# Fitting a nanobody to a stickleback lectin domain

A surface that mixes charged and oily side chains poses two problems at once: a binder must cover the nonpolar groups closely, and it must replace the water it strips from the charged ones. The site considered here, on a C-type lectin domain-containing protein from the three-spined stickleback (Gasterosteus aculeatus aculeatus), is such a surface.

Target sequence: MFRCSCYLLSTRDGSWENGRKDCRDQGADLVIIDSLEEQKFLSNFTTSRSWFGLSDKDIEGTWKWIDGTPLTAAYWYRDANVVEPNNEGGGSIEGEDCADIEPKPNPQYSWNDLSCNFALRWICEKLA

Starting nanobody: QVQLQESGGGLVQAGGSLRLSCAASGSSVSKAIITWYRQAPGKQREWVATMFIKRPIQYASSVEGRFTLSRDNAKNTVYLQMNSLKPEDTAVYYCNLLDEKGNYWGQGTQVTVSS

This is the structural model for those sequences.
């Protein structure tokens, strides 16, 4: 029932802002990931590193969804030596970061933070 | 025009080693994010490893400890050193370069690991 969201993976690359504009021009917005089930689906749906609807653009270090709600459940990359997000890499130097999802074997650890200016694919979600 | 040329693939016995190269032109590997993917016939493309500009390198758990990324800025080339190769490492390996201008792919290089 309430899983009536439609998802679209872009066919071109662009910045996070370009991707959001493209989604909104189509009556959608960048995807918000609000459950583990949705995370698992999107991790398999995407075929390359892709933007989704999460950033810390308003307040550096404070991640918010595009609807303004704060981040609660998160699926950042981590291993023994690395825990995302961190603001020491990804081409960002004390600047705004945006979140991307990589199609990785473990969907629970598939998010990275990158400079919002990198050219990636993006995932739109159409509201019902 | 960014172009990527992959090389170094081939046939190797299990337990052996290969070093793949991804030579770039039109973009600097020191200012780009380089990712290796692999794809076996009939399977989805699988992430292998990512070399970021300033972050620690990230590896898939299936290759961690066996594969090592490195970069030679003078040759504008990224290397994937593959040790302790297993038959399940058999795949076409693709280099991806991401910079602020675009997202670029190489043609792939075949790696075949025989038992």
């Amino acid at each position: 029932m309430f899983r009536c969201s439609c998802y679209l993976l872009s066919t071109r690359d662009g910045s996070w802002e370009n991707g959001r504009k493209d989604c909104r021009d189509q009556g959608a917005d960048l995807v918000i990931i609000d459950s583990l089930e949705e995370q698992k689906f999107l991790s398999n749906f995407t075929t390359s590193r892709s933007w989704f609807g999460l950033s810390d653009k308003d307040i550096e270090g404070t991640w918010k969804w595009i609807d303004g709600t704060p981040l609660t459940a998160a699926y950042w990359y981590r291993d023994a030596n690395v825990v995302e997000p961190n603001n020491e890499g990804g081409g960002s130097i004390e600047g705004e970061d945006c979140a991307d999802i990589e199609p990785k074997p473990n969907p629970q650890y598939s998010w990275n933070d990158l400079s919002c200016n990198f050219a990636l694919r993006w995932i739109c979600e159409k509201l019902a | 025009q960014v172009q990527l040329q992959e090389s170094g693939g081939g046939l190797v016995q299990a337990g052996g080693s290969l070093r793949l190269s991804c030579a770039a032109s039109g973009s600097s590997v020191s200012k780009a994010i380089i990712t290796w993917y692999r794809q076996a016939p009939g399977k989805q493309r699988e992430w292998v490893a990512t070399m970021f500009i300033k972050r620690p390198i990230q590896y898939a758990s299936s290759v961690e400890g066996r594969f090592t990324l490195s970069r030679d800025n003078a040759k504008n080339t990224v290397y994937l050193q593959m040790n302790s190769l297993k038959p399940e490492d058999t795949a076409v390996y693709y280099c991806n370069l991401l910079d602020e201008k675009g997202n670029y792919w190489g043609q792939g290089t075949q790696v075949t690991v025989s038992s």

All structures and changes in binding come from computer prediction, with nothing measured at the bench. Residues are numbered sequentially along each chain, not by an antibody scheme. Each mutant is built from and compared with the baseline, the best design so far, and substitutions are always in the nanobody.

## 1. Positions 53, 55 and 102

The first mutant has valine in place of Ile53, leucine in place of Arg55 and histidine in place of Gly102. Arg55, in CDR2, forms salt bridges with target Glu84 and Asp113 and a hydrogen bond to the Asp113 backbone. Ile53 (CDR2) and Gly102 (CDR3) only graze target Phe118 and Ala119, respectively.

Predicted affinity falls, and no reliable binding arrangement emerges. Losing the positive charge is a plausible cause, though the three effects cannot be separated.

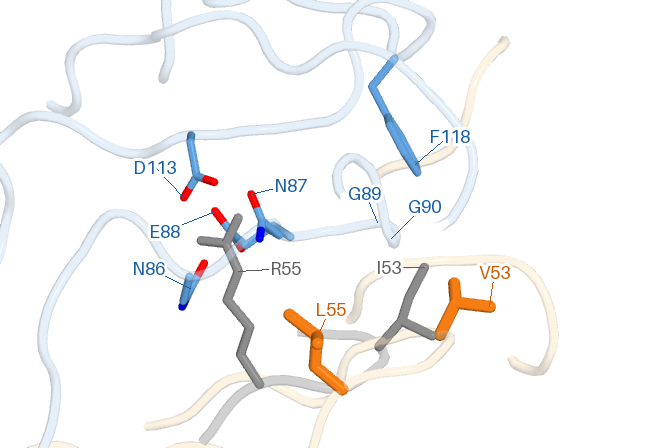
Leucine in place of Arg55 and valine in place of Ile53 near target Glu88, Asp113 and Phe118, with old side chains gray, new ones orange and target residues blue. Dashes in these pictures mark polar contacts in a single prediction; the description keeps to bonds found in a majority of the models.

## 2. Position 103

Serine stands in place of Asn103, a CDR3 residue that rests against target Asp13.

The mutant is predicted to bind worse and cannot be placed on the target with confidence. Serine is also polar, but may be too short to preserve the contact.

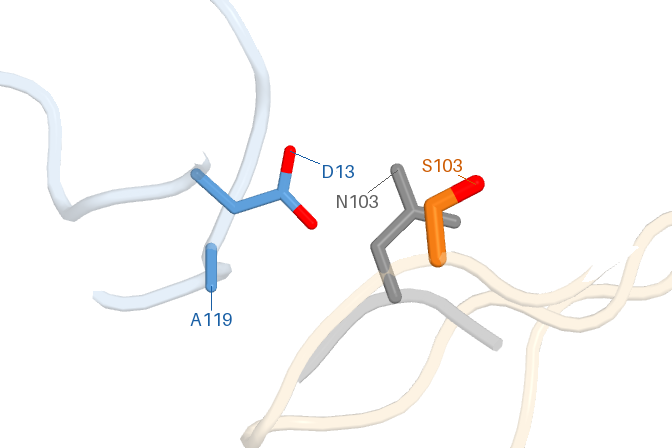
Serine in place of Asn103, beside target Asp13 and Ala119.

## 3. Positions 55 and 103

Lysine in place of Arg55 accompanies phenylalanine in place of Asn103. The arginine pairs with target Glu84 and Asp113, and the asparagine meets target Asp13.

Predicted affinity falls, leaving the new contacts uncertain. Lysine keeps the charge, whereas phenylalanine sets a nonpolar ring near a carboxylate, but this mutant alone cannot assign the loss.

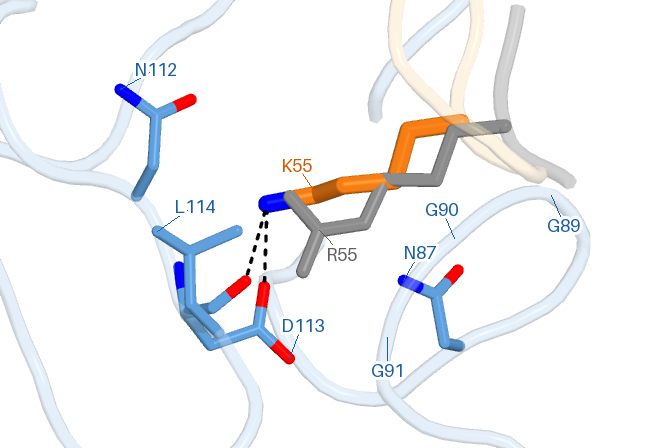
Lysine in place of Arg55, near target Asn112, Asp113 and Leu114.

## 4. Positions 33, 55 and 58

This mutant has tyrosine in place of Ile33, asparagine in place of Arg55 and glutamate in place of Gln58. Ile33, in CDR1, covers target Leu114 and Phe118. Gln58, in CDR2, lies against target Tyr77 and hydrogen-bonds to target Glu84 and Asn112.

It is predicted to bind worse, with no dependable geometry. Removing a positive charge and adding a negative one near target Glu84 probably makes a poor electrostatic match.

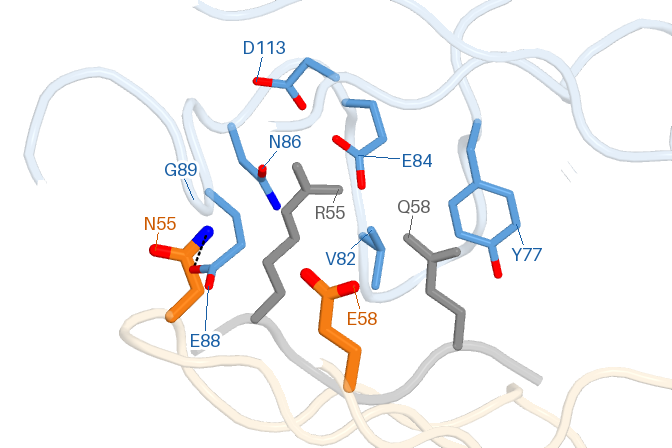
Asparagine in place of Arg55 and glutamate in place of Gln58, with target Tyr77, Glu84 and Asp113.

## 5. Positions 55, 99 and 103

Tyrosine in place of Arg55 joins asparagine in place of Asp99 and serine in place of Asn103. Asp99, in CDR3, only brushes target Phe118 and Ala119; the other two residues contact the target's acids.

Predicted affinity falls, and the modelled complex is unreliable. The serine is unfavorable by itself, so the roles of its companions remain open.

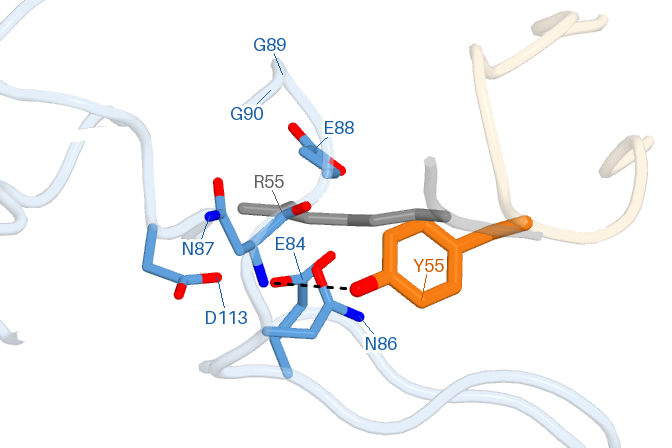
Tyrosine in place of Arg55, near target Glu84, Glu88 and Asp113.

## 6. Positions 55 and 103

Asparagine in place of Arg55 and serine in place of Asn103 alter the partners of target Glu84, Asp113 and Asp13.

The pair is predicted to bind worse, and its contacts cannot be trusted. Beyond the serine's likely cost, a short, neutral asparagine cannot supply arginine's salt bridges.

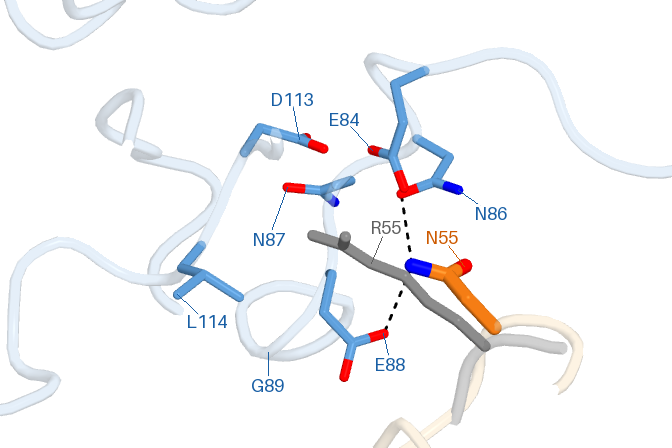
Asparagine in place of Arg55, near target Glu84, Asn86 and Asp113.

## 7. Position 55

Tyrosine in place of Arg55, the partner of target Glu84 and Asp113, is now the only substitution.

Predicted affinity falls, with no convincing placement on the target. A bulky, neutral ring apparently cannot stand in for a cation between these carboxylates.

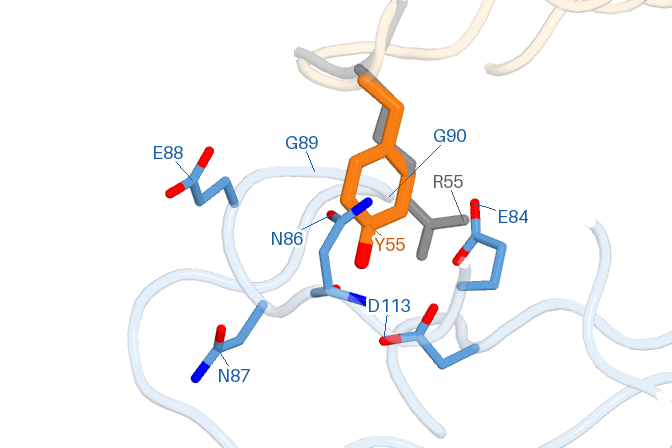
Tyrosine in place of Arg55, overlaid on the baseline pose near target Glu84 and Asp113.

## 8. Positions 33, 53 and 102

The substitutions are methionine in place of Ile33, tyrosine in place of Ile53 and isoleucine in place of Gly102. Ile33 sits on target Leu114 and Phe118, while the others skim target Phe118 and Ala119.

This mutant is predicted to bind worse. Added bulk may crowd the hydrophobic patch, but the structure is too uncertain to show a cause.

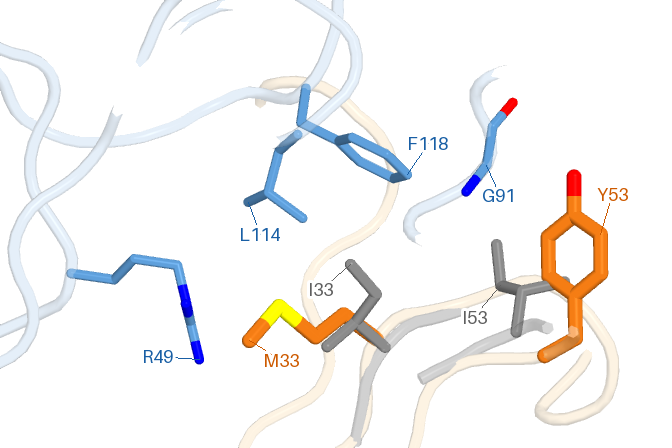
Methionine in place of Ile33 and tyrosine in place of Ile53, overlaid on the baseline pose near target Arg49, Leu114 and Phe118.

## 9. Position 55

Lysine in place of Arg55 appears alone, at the position that bridges target Glu84 and Asp113.

Predicted affinity rises, and this mutant becomes the baseline. Lys55 keeps both salt bridges and the backbone hydrogen bond, and lies against target Glu84, Asn86 and Glu88 as well as Asp113. Its compact charged tip may fit this acidic pocket better than arginine's broad one. The loss in mutant 3 can now be traced to phenylalanine at 103.

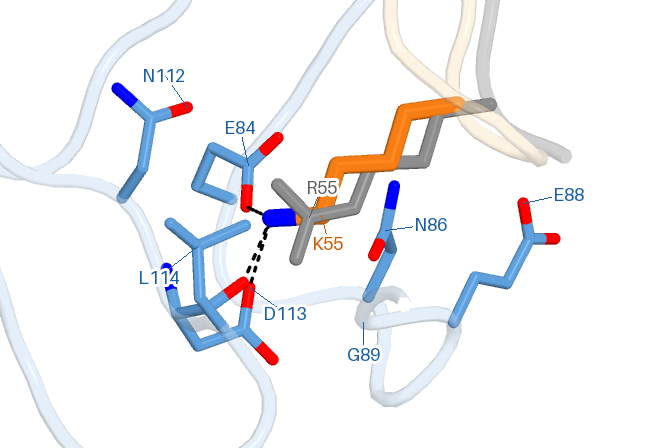
Lysine in place of Arg55, among target Glu84, Asn86, Glu88 and Asp113.

## 10. Positions 98 and 102

Phenylalanine in place of Leu98 comes with arginine in place of Gly102. Leu98, in CDR3, nestles against target Phe118, Ala119 and Leu120; Gly102 hardly reaches that alanine.

Predicted affinity falls sharply, and no credible complex results. Either larger side chain could obstruct a close approach to the patch.

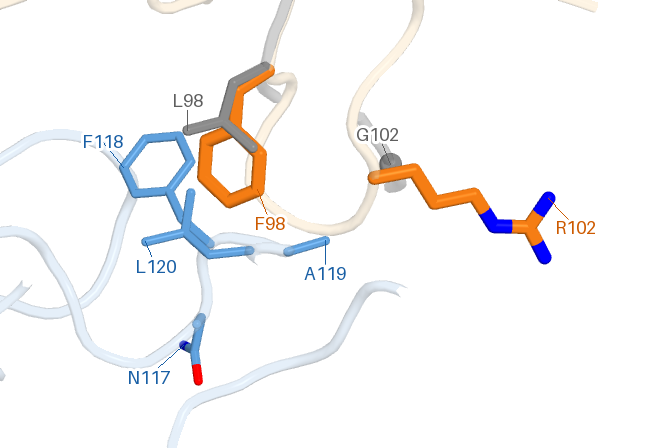
Phenylalanine in place of Leu98 and arginine in place of Gly102, overlaid on the baseline pose beside target Phe118, Ala119 and Leu120.

## 11. Positions 52 and 98

This mutant has tyrosine in place of Phe52 and isoleucine in place of Leu98. In the baseline, Phe52 of CDR2 leans on target Arg49 and Leu114, and Leu98 on target Phe118, Ala119 and Leu120.

It is predicted to bind far better, and both substitutions join Lys55 in the baseline. Tyr52 retains the ring's packing and adds hydrogen bonds to target Arg49 and Asn112, while Ile98 holds target Phe118 and Leu120. Binder Tyr37, Arg45 and Glu100 lose contacts with target Glu102, Thr47 and Phe118, respectively. The new hydroxyl is an attractive explanation for the gain, but isoleucine's shape may also contribute.

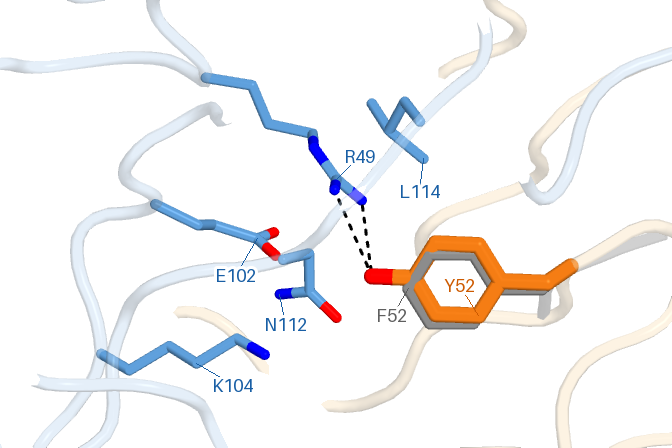
Tyrosine in place of Phe52, with target Arg49, Asn112 and Leu114.

## 12. Positions 98 and 103

Tyrosine goes in place of both Ile98, which contacts target Phe118 and Leu120, and Asn103, which now hydrogen-bonds to target Asp13.

Predicted affinity falls steeply, and the binding geometry is unresolved. Together with mutants 3 and 10, this suggests little room for aromatic rings here, although position 98 is not tested alone.

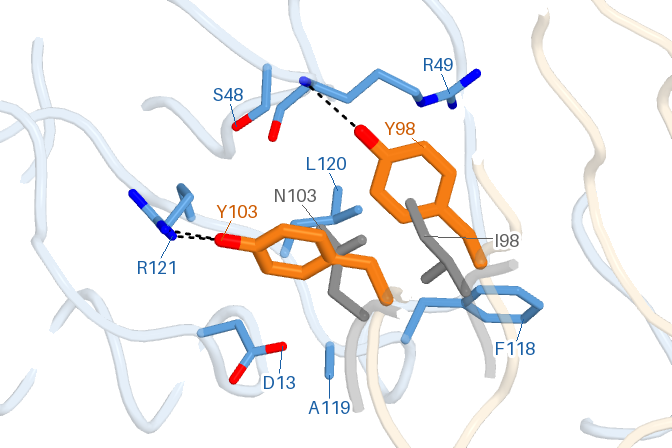
Tyrosines in place of Ile98 and Asn103, near target Asp13, Phe118 and Leu120.

## 13. Position 52

Aspartate stands in place of Tyr52, which presses on target Arg49 and Leu114 and hydrogen-bonds to target Arg49 and Asn112.

The mutant is predicted to bind far worse. Asp52 gains a salt bridge to target Arg49, and binder Thr50 and Glu100 pick up contacts, but the ring's packing disappears. Binder Gln58 also loses its hydrogen bonds to target Glu84 and Asn112, and Lys55 its packing against target Asp113. A new ion pair seemingly cannot repay these losses.

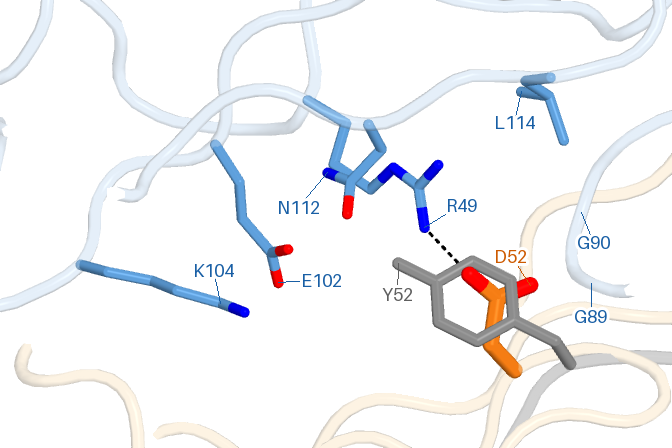
Aspartate in place of Tyr52, with target Arg49, Glu102, Asn112 and Leu114.

## 14. Positions 33, 52 and 102

Valine goes in place of both Ile33 and Gly102, and phenylalanine in place of Tyr52. Ile33 spans target Leu114 and Phe118, Tyr52 hydrogen-bonds to target Arg49 and Asn112, and Gly102 grazes target Ala119.

Predicted affinity falls a long way. Val33 no longer reaches target Leu114, Phe52 packs without hydrogen bonds, and Val102 remains peripheral. The nanobody shifts, bonding the backbone of its residues 53 to 55 to target Glu88. The missing hydroxyl and the shorter residue at 33 may both matter.

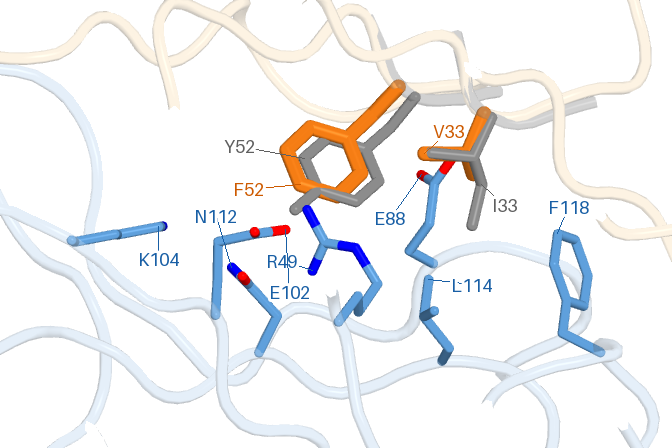
Phenylalanine in place of Tyr52 and valine in place of Ile33, with target Arg49, Glu88, Leu114 and Phe118.

## 15. Positions 33, 34 and 53

This mutant carries leucine in place of Ile33, valine in place of Ile34 and proline in place of Ile53. In the baseline, Ile33 covers target Leu114 and Phe118, Ile53 meets target Gly91 and Phe118, and Ile34 in CDR1 has no consistent target contact.

Predicted affinity rises, and all three substitutions are kept. Leu33 preserves the hydrophobic contacts and also reaches target Arg49. Val34 makes no lasting contact, and Pro53 only brushes target Phe118. Broader packing by leucine or a loop stiffened by proline could explain the gain, but neither is isolated.

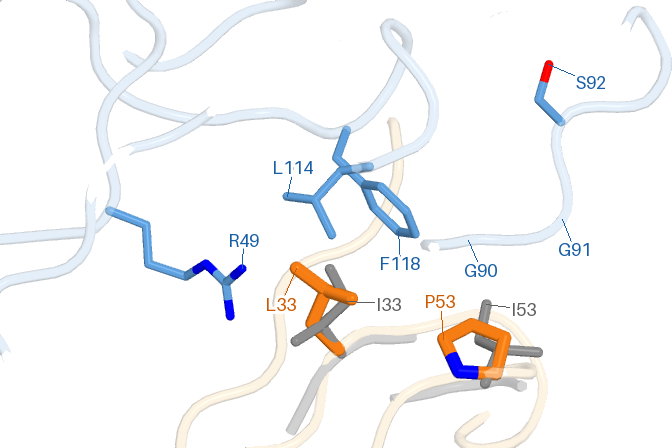
Leucine in place of Ile33 and proline in place of Ile53, with target Arg49, Gly91, Leu114 and Phe118.

## What the target asks of a binder

Mutant 15 is the best design overall, carrying Leu33, Val34, Tyr52, Pro53, Lys55 and Ile98. Its interface is modelled with confidence, and it is predicted to bind far better than the starting nanobody.

Final sequence: QVQLQESGGGLVQAGGSLRLSCAASGSSVSKALVTWYRQAPGKQREWVATMYPKKPIQYASSVEGRFTLSRDNAKNTVYLQMNSLKPEDTAVYYCNLIDEKGNYWGQGTQVTVSS

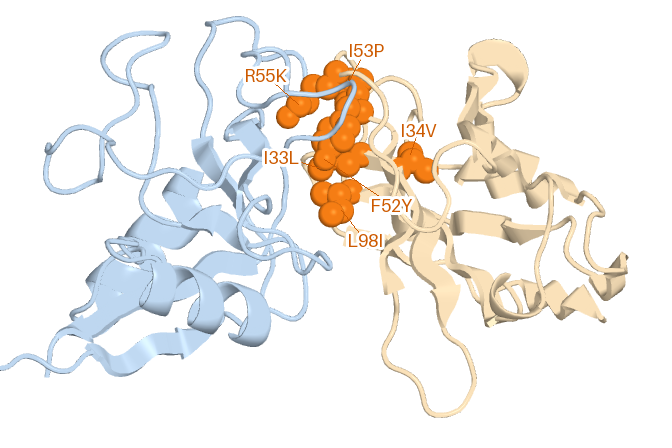
The whole final complex, with the target pale blue, the nanobody pale orange and side chains that differ from the start as orange spheres.

On the polar side of the site, the predictions favor a positive charge at binder position 55, preferably lysine, facing target Glu84 and Asp113. At 52 they favor tyrosine, which in the final model covers target Leu114 and hydrogen-bonds to target Arg49, Glu102 and Asn112. The best design also retains Gln58 in this polar network and Asn103 against target Asp13.

On the hydrophobic patch of target Leu114, Phe118 and Leu120, they favor medium-sized aliphatic side chains, leucine at 33 and isoleucine at 98, although each arrives with other substitutions. They disfavor tyrosine at 55, aspartate at 52, and serine or phenylalanine at 103. With less certainty, because the evidence comes from combined substitutions, they also argue against other neutral residues at 55, an acid at 58, aromatic rings at 98 and larger residues in place of Gly102.